User: The target is a putative transcriptional regulator from Sphingomonas, possibly one domain of it, and the binder is a 76-residue minibinder.

Target: MHQTEALTTLSALAQATRLKVLVILTGLADPGMASSDIADAVGVPRHLMSAHLAVLSKAGLVDTLKTGRTVTYTVRRNVLRELADYLAGMADSPGTSS

Starting binder: SMLKERYKNKARKIYNILKDTFGEALGGDIDLLLELLRMILNILAERKGDEEKKIFEEVMDEVIKEKRAEWEAENQ

Co-folded model of the target and the binder:
């Protein structure tokens, strides 16, 4: 993961609602959750949840899965893994905490 | 124990990076910050063998408890 991609990913996670969404979706297997169910679980209006999911999708953190007429959101675990590796690399660098 | 201490130091450094990056954005919500830490550490643990994963999960629980206690002491 390049620094530019890491900044985009971190910016998308730097919001309480979007972070809660990612925590919920990371705990799920396929097929994920529909946006209305995510909105209910997080406790926010559906139109606001749609906006947050769009930000997460644009950052490459979530995908949509269409099964018939149902659209669900899943987390891109490889992107989260790349972010985790990026953060772990920063933790191993000399002077990171200075 | 040598491996455990190395993992603890790494988890503490990741916590500091997350706190510096997300602390204000999350409104000082320690529960959200620690949920983010747990998510990141769980992802890192997935690539470890069974024995190392168990050690890393113990480290994760211990560091989360440590940082919550530190936050509580600072906000009293």
């Amino acid at each position: 993961m390049h620094q530019t991609e890491a900044l985009t990913t971190l910016s998308a996670l730097a919001q309480a609602t979007r972070l809660k969404v990612l925590v919920i979706l990371t705990g799920l297997a396929d097929p994920g959750m529909a946006s209305s169910d995510i909105a209910d679980a997080v406790g926010v209006p559906r139109h606001l949840m749609s906006a947050h999911l769009a930000v997460l999708s644009k950052a490459g953190l979530v995908d949509t899965l269409k099964t018939g007429r149902t659209v669900t959101y899943t987390v891109r675990r490889n992107v989260l893994r790349e972010l985790a590796d990026y953060l772990a690399g920063m933790a191993d660098s000399p002077g990171t905490s200075s | 124990s040598m491996l455990k201490e190395r993992y603890k130091n790494k988890a503490r450094k990741i916590y500091n990076i997350l706190k510096d990056t997300f602390g204000e954005a999350l409104g000082g919500d320690i529960d959200l910050l620690l949920e983010l830490l747990r998510m990141i550490l769980n992802i890192l643990a997935e690539r470890k063998g069974d024995e190392e994963k168990k050690i890393f999960e113990e480290v994760m629980d211990e560091v989360i408890k440590e940082k919550r206690a530190e936050w509580e002491a600072e906000n009293q």

Where is the site?

Model: It is mostly helical, spanning roughly target L10 to T26 and R77 to D92, and faces the binder's first two helices. The structures here are computed, so every binding effect is a prediction rather than a measurement.

User: Verdict on L to V at binder position 44?

Model: Detrimental, the prediction says. In helix 2, L44 rests against target A84 and A88. The shorter valine hardly reaches either, which probably loosens the fit.

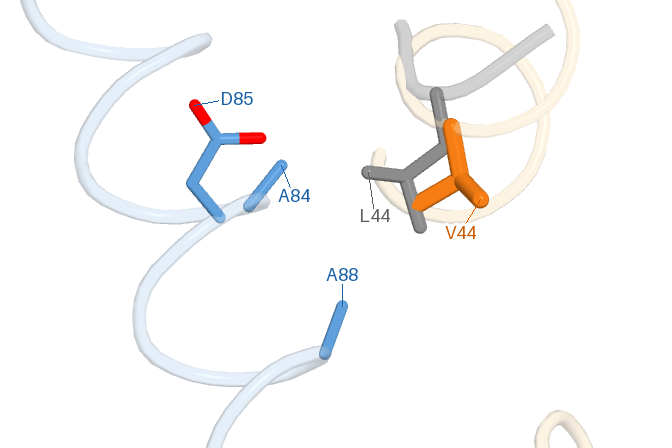
L to V at position 44 beside target A84, D85 and A88, with the old side chain gray, the new orange and target residues blue. The close-ups each come from a single predicted structure, whose polar contacts are dashed; some don't hold up in repeat predictions, and the text doesn't count them.

User: Gain, loss or no change from I to D at 43?

Model: No change is predicted. This helix 2 position keeps target R81 and A84 but loses L80. Binder I40 picks up target L83, perhaps compensating. Ties leave the running best unchanged.

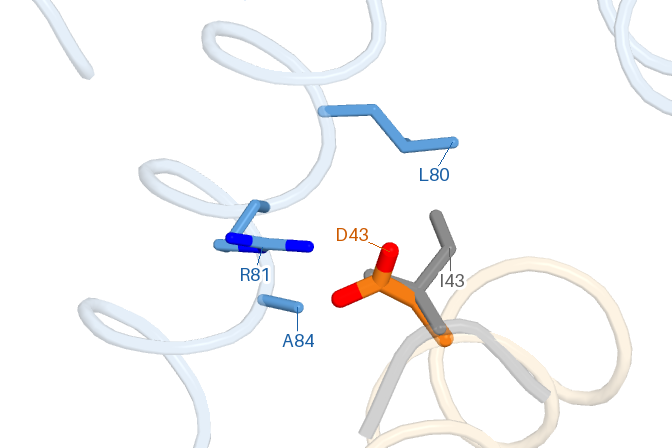
I to D at position 43, with target L80, R81 and A84.

User: So if I introduce L to F at 44, does binding go down?

Model: Yes, predicted binding drops. Phenylalanine still meets target A84 and A88, so the contacts don't explain it; the rigid ring may fit less comfortably.

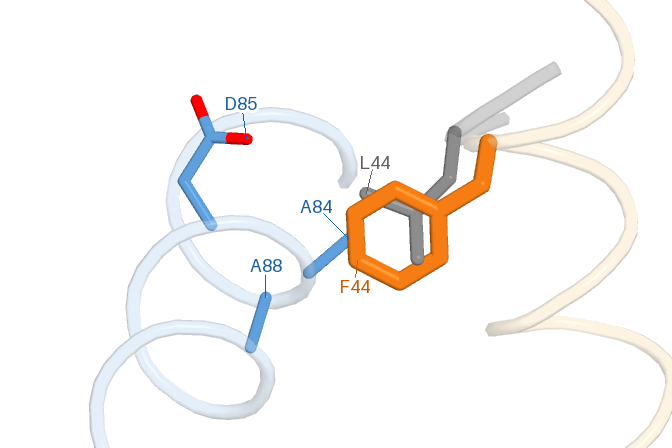
L to F at position 44, with target A84, D85 and A88.

User: What is the expected outcome of M to L at 39?

Model: Likely improved, making this mutant the running best. Both side chains touch target T26 from helix 2. Binder I40 gains target L83, binder L26 trades target L19 for A14, and binder F22 loses target L13. Less flexible than methionine, leucine may seat the helix better.

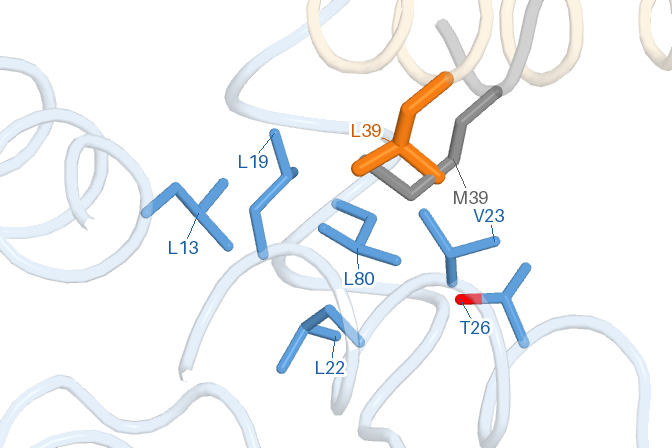
M to L at position 39, with target T26 and its neighbors.

User: Quick check on L to H at 44: gain, loss, or wash?

Model: A predicted loss. Histidine keeps target A88 and hydrogen-bonds to D85, but gives up A84, while binder R47 loses its salt bridge to target D85. The polar contact apparently doesn't repay those costs.

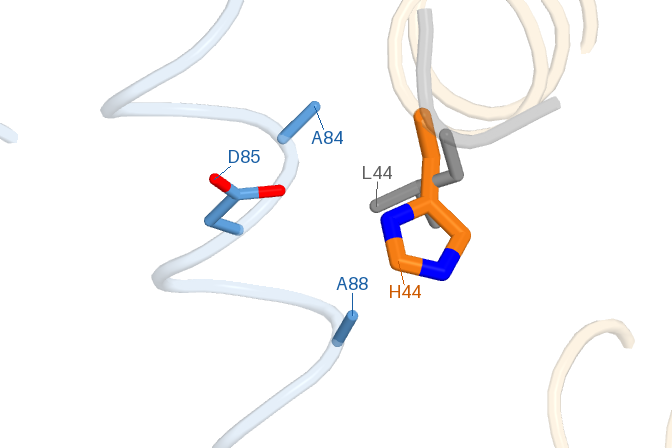
L to H at position 44, with target A84, D85 and A88.

User: If I to E at 40 were the only difference from the running best, would binding remain the same?

Model: No, it is predicted to fall sharply. In helix 2, I40 lies against target L83, A84 and L87. Glutamate keeps all three and hydrogen-bonds to the A84 backbone, but burying a charge among nonpolar residues probably costs far more.

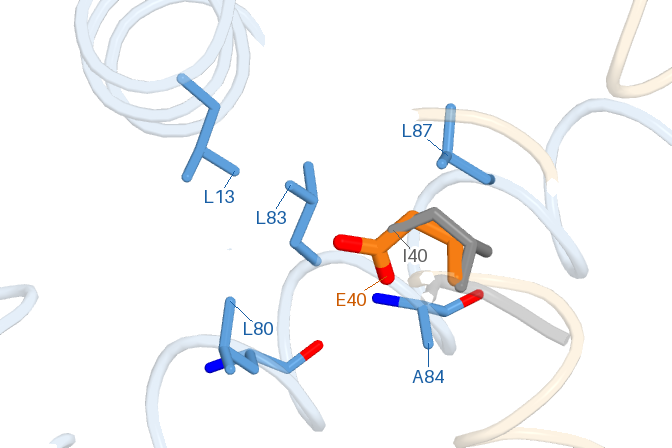
I to E at position 40, with target L83, A84 and L87.

User: Verdict on E to D at 46?

Model: Neutral, as modelled. The shorter aspartate loses the salt bridge from helix 2 to target R77, while binder K13 gains a hydrogen bond to the target A91 backbone. The bridge may be minor, or its loss offset.

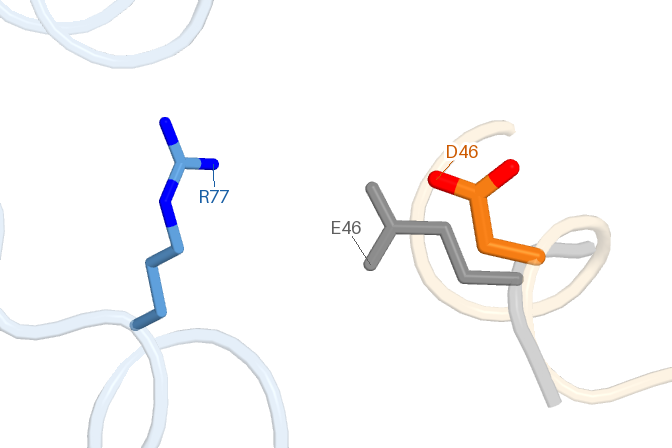
E to D at position 46, with target R77.

User: Gain, loss or no change from L to V at 18 plus R to K at 47?

Model: A computed loss. In helix 1, L18 grazes target L10 and L87, whereas valine makes no lasting contact. In helix 2, lysine keeps the salt bridge to target D85 but loses R81. Binder I40 also loses target L83. Neither mutation can be blamed alone.

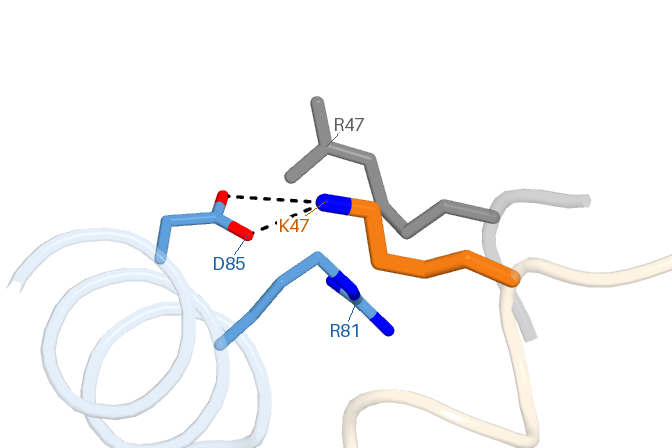
R to K at position 47, with target R81 and D85.

User: If I introduce L to F at 26, does binding go down?

Model: No, predicted binding goes up, and this becomes the running best. Like leucine, the helix 1 ring touches target A14. Binder L18 now packs against target L10 and L87, and binder F22 exchanges target A14 for Q3, so the benefit may come from repacking nearby.

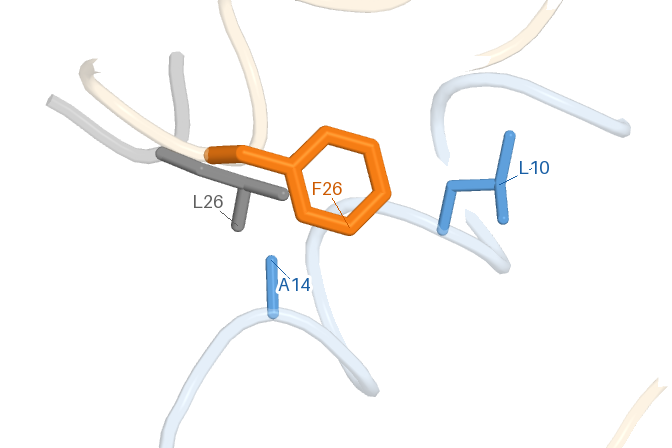
L to F at position 26 near target L10 and A14, with the old binder overlaid on the new pose.

User: How should I to Y at 43 compare with the running best?

Model: Binding is expected to be impaired. Tyrosine keeps target R81 and A84 but loses L80, and binder E46 loses its bridge to target R77. Aspartate loses that same L80 contact without penalty, so the ring's bulk is a likelier cause.

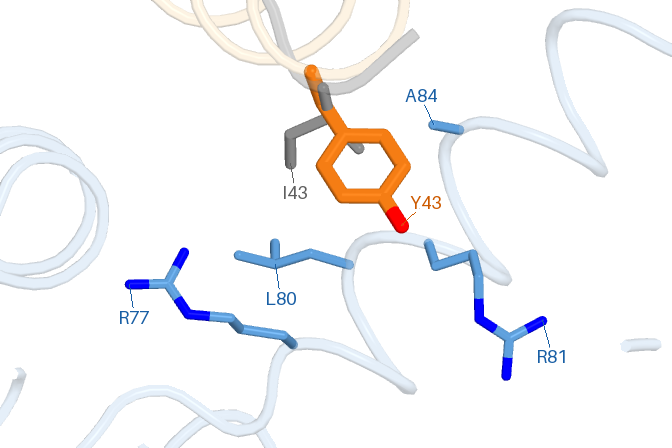
I to Y at position 43, with target R77, L80, R81 and A84.

User: E to F at 35 with I to L at 40: gain, loss, or wash?

Model: Loss, by prediction. In helix 2, F35 extends from target L19 to K20 and V23, while binder L40 loses target L87. That gap may outweigh the added packing, though the two mutations aren't separated.

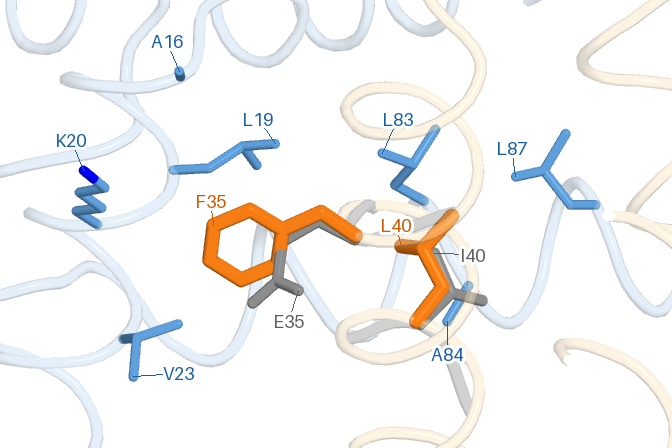
E to F at position 35 and I to L at 40, with target L19, K20, V23, L83, A84 and L87.

User: With K to N at 10 and I to L at 14, would binding remain the same?

Model: No, it is expected to decrease. Both sit in helix 1. Asparagine loses lysine's packing against target A88 and salt bridge to D92, while position 14 keeps target L87. Binder F22 also loses target Y86. The missing charge pair is a plausible cause, but isn't isolated.

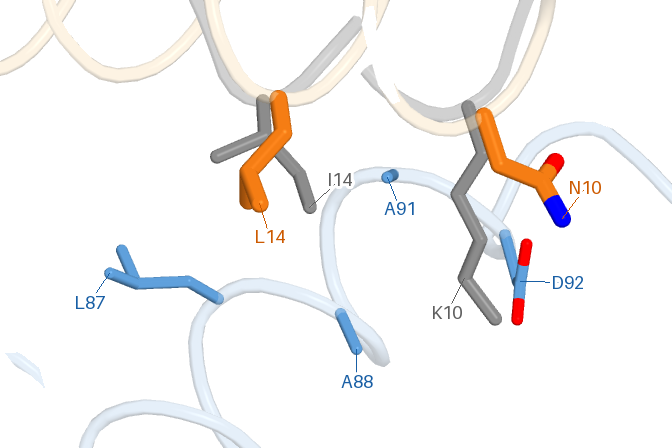
K to N at position 10 and I to L at 14, with target L87, A88, A91 and D92.

User: Verdict on F to V at 22 with E to M at 35?

Model: Beneficial in the prediction, so both join the running best. In helix 1, F22 touches target Q3, A6, L7, L10, Y86 and L87; valine touches just L10 and A14. Methionine keeps target L19 and adds V23, a nonpolar pair that plausibly suits it better than glutamate. Binder F26 gains target Q15 and L19, and binder L39 regains target T26, although binder I14, L18 and L32 lose contacts. Neither mutation earns sole credit.

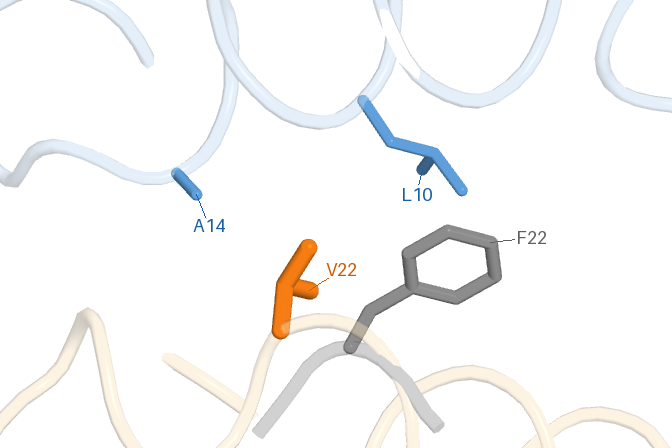
F to V at position 22 near target L10 and A14, with the old binder overlaid on the new pose.

User: Gain, loss or no change from R to A at 47?

Model: No change is expected. Alanine loses the bridge to target D85 and only brushes R81, and binder E46 loses its bridge to target R77. Both charge pairs seem dispensable here.

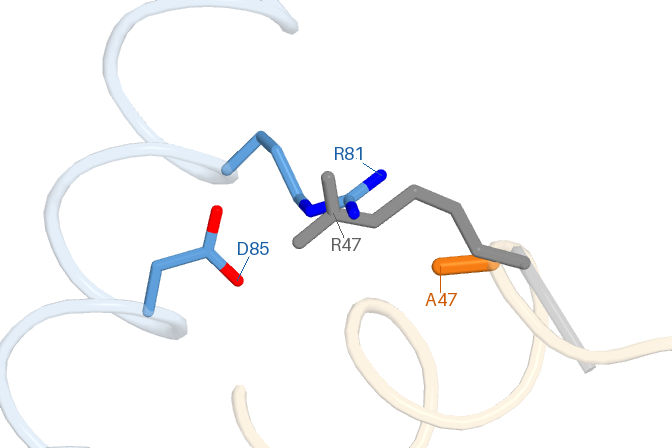
R to A at position 47, with target R81 and D85.

User: So does N to T at 16 lower binding?

Model: No, predicted binding holds steady. Neither side chain at this helix 1 position keeps contact with the target.

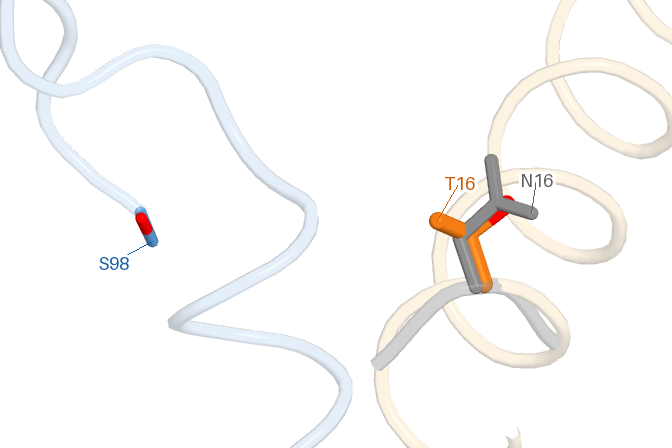
N to T at position 16, with target S98.

User: What is expected from L to Y at 36?

Model: Likely comparable to the running best. From helix 2, tyrosine keeps target L13 and L19 and adds packing and a backbone hydrogen bond at L10. Binder I17 and L18 lose target A91 and L87 respectively, possibly cancelling the gain.

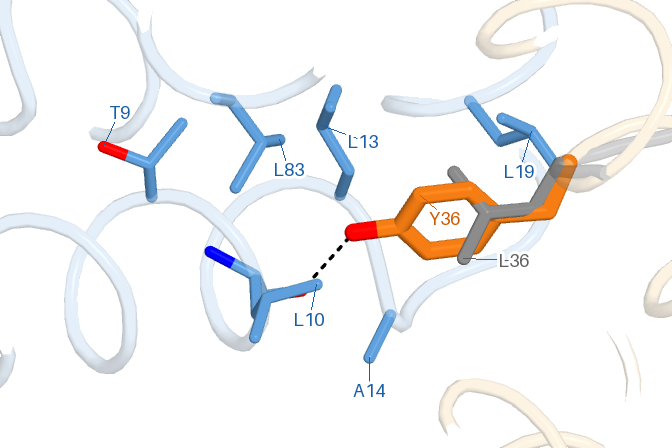
L to Y at position 36, with target L10, L13 and L19.

User: Quick check on T to L at 21: gain, loss, or wash?

Model: A predicted wash. In helix 1, threonine skims target L7 and L10. Leucine settles against that L7, and binder A25 gains target A14, apparently to little effect.

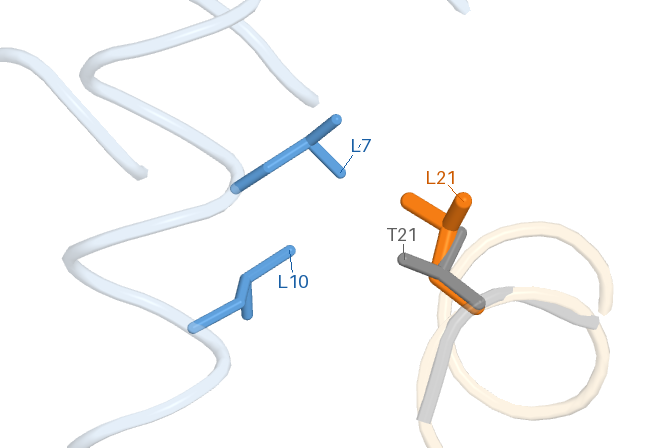
T to L at position 21, with target L7 and L10.

User: Which design comes out best overall?

Model: The one carrying F to V at 22, L to F at 26, E to M at 35 and M to L at 39. It is predicted to be far better than the start, with a confidently modelled interface.

Final binder: SMLKERYKNKARKIYNILKDTVGEAFGGDIDLLLMLLRLILNILAERKGDEEKKIFEEVMDEVIKEKRAEWEAENQ

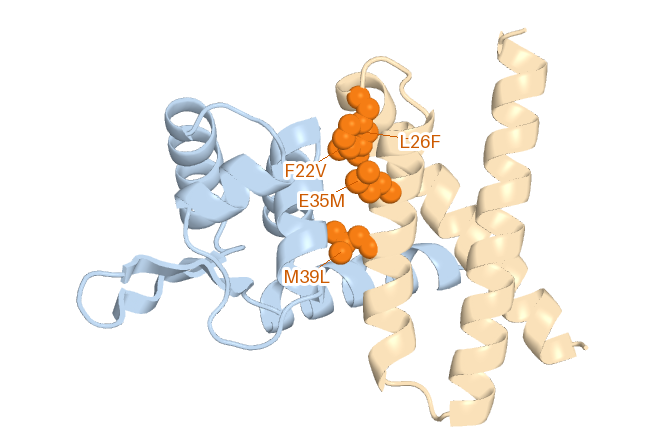
The final complex, with the target pale blue, the binder pale orange and side chains that differ from the start as orange spheres.

User: What does this target want from a binder?

Model: The predictions favor a closely fitted nonpolar face. On helix 2, that means I40 against target L83, A84 and L87, leucine at 44 against target A84 and A88, and leucine at 39 against target T26. They also favor phenylalanine at 26 over target A14, Q15 and L19, and the combination of valine at 22 and methionine at 35.

Binder K10, paired with target D92, may be worth keeping along with binder I14. The salt bridges from 46 and 47 look optional, and positions 16, 21 and 36 tolerate the replacements tried. The predictions disfavor glutamate at 40 most strongly, followed by valine, phenylalanine or histidine at 44 and tyrosine at 43.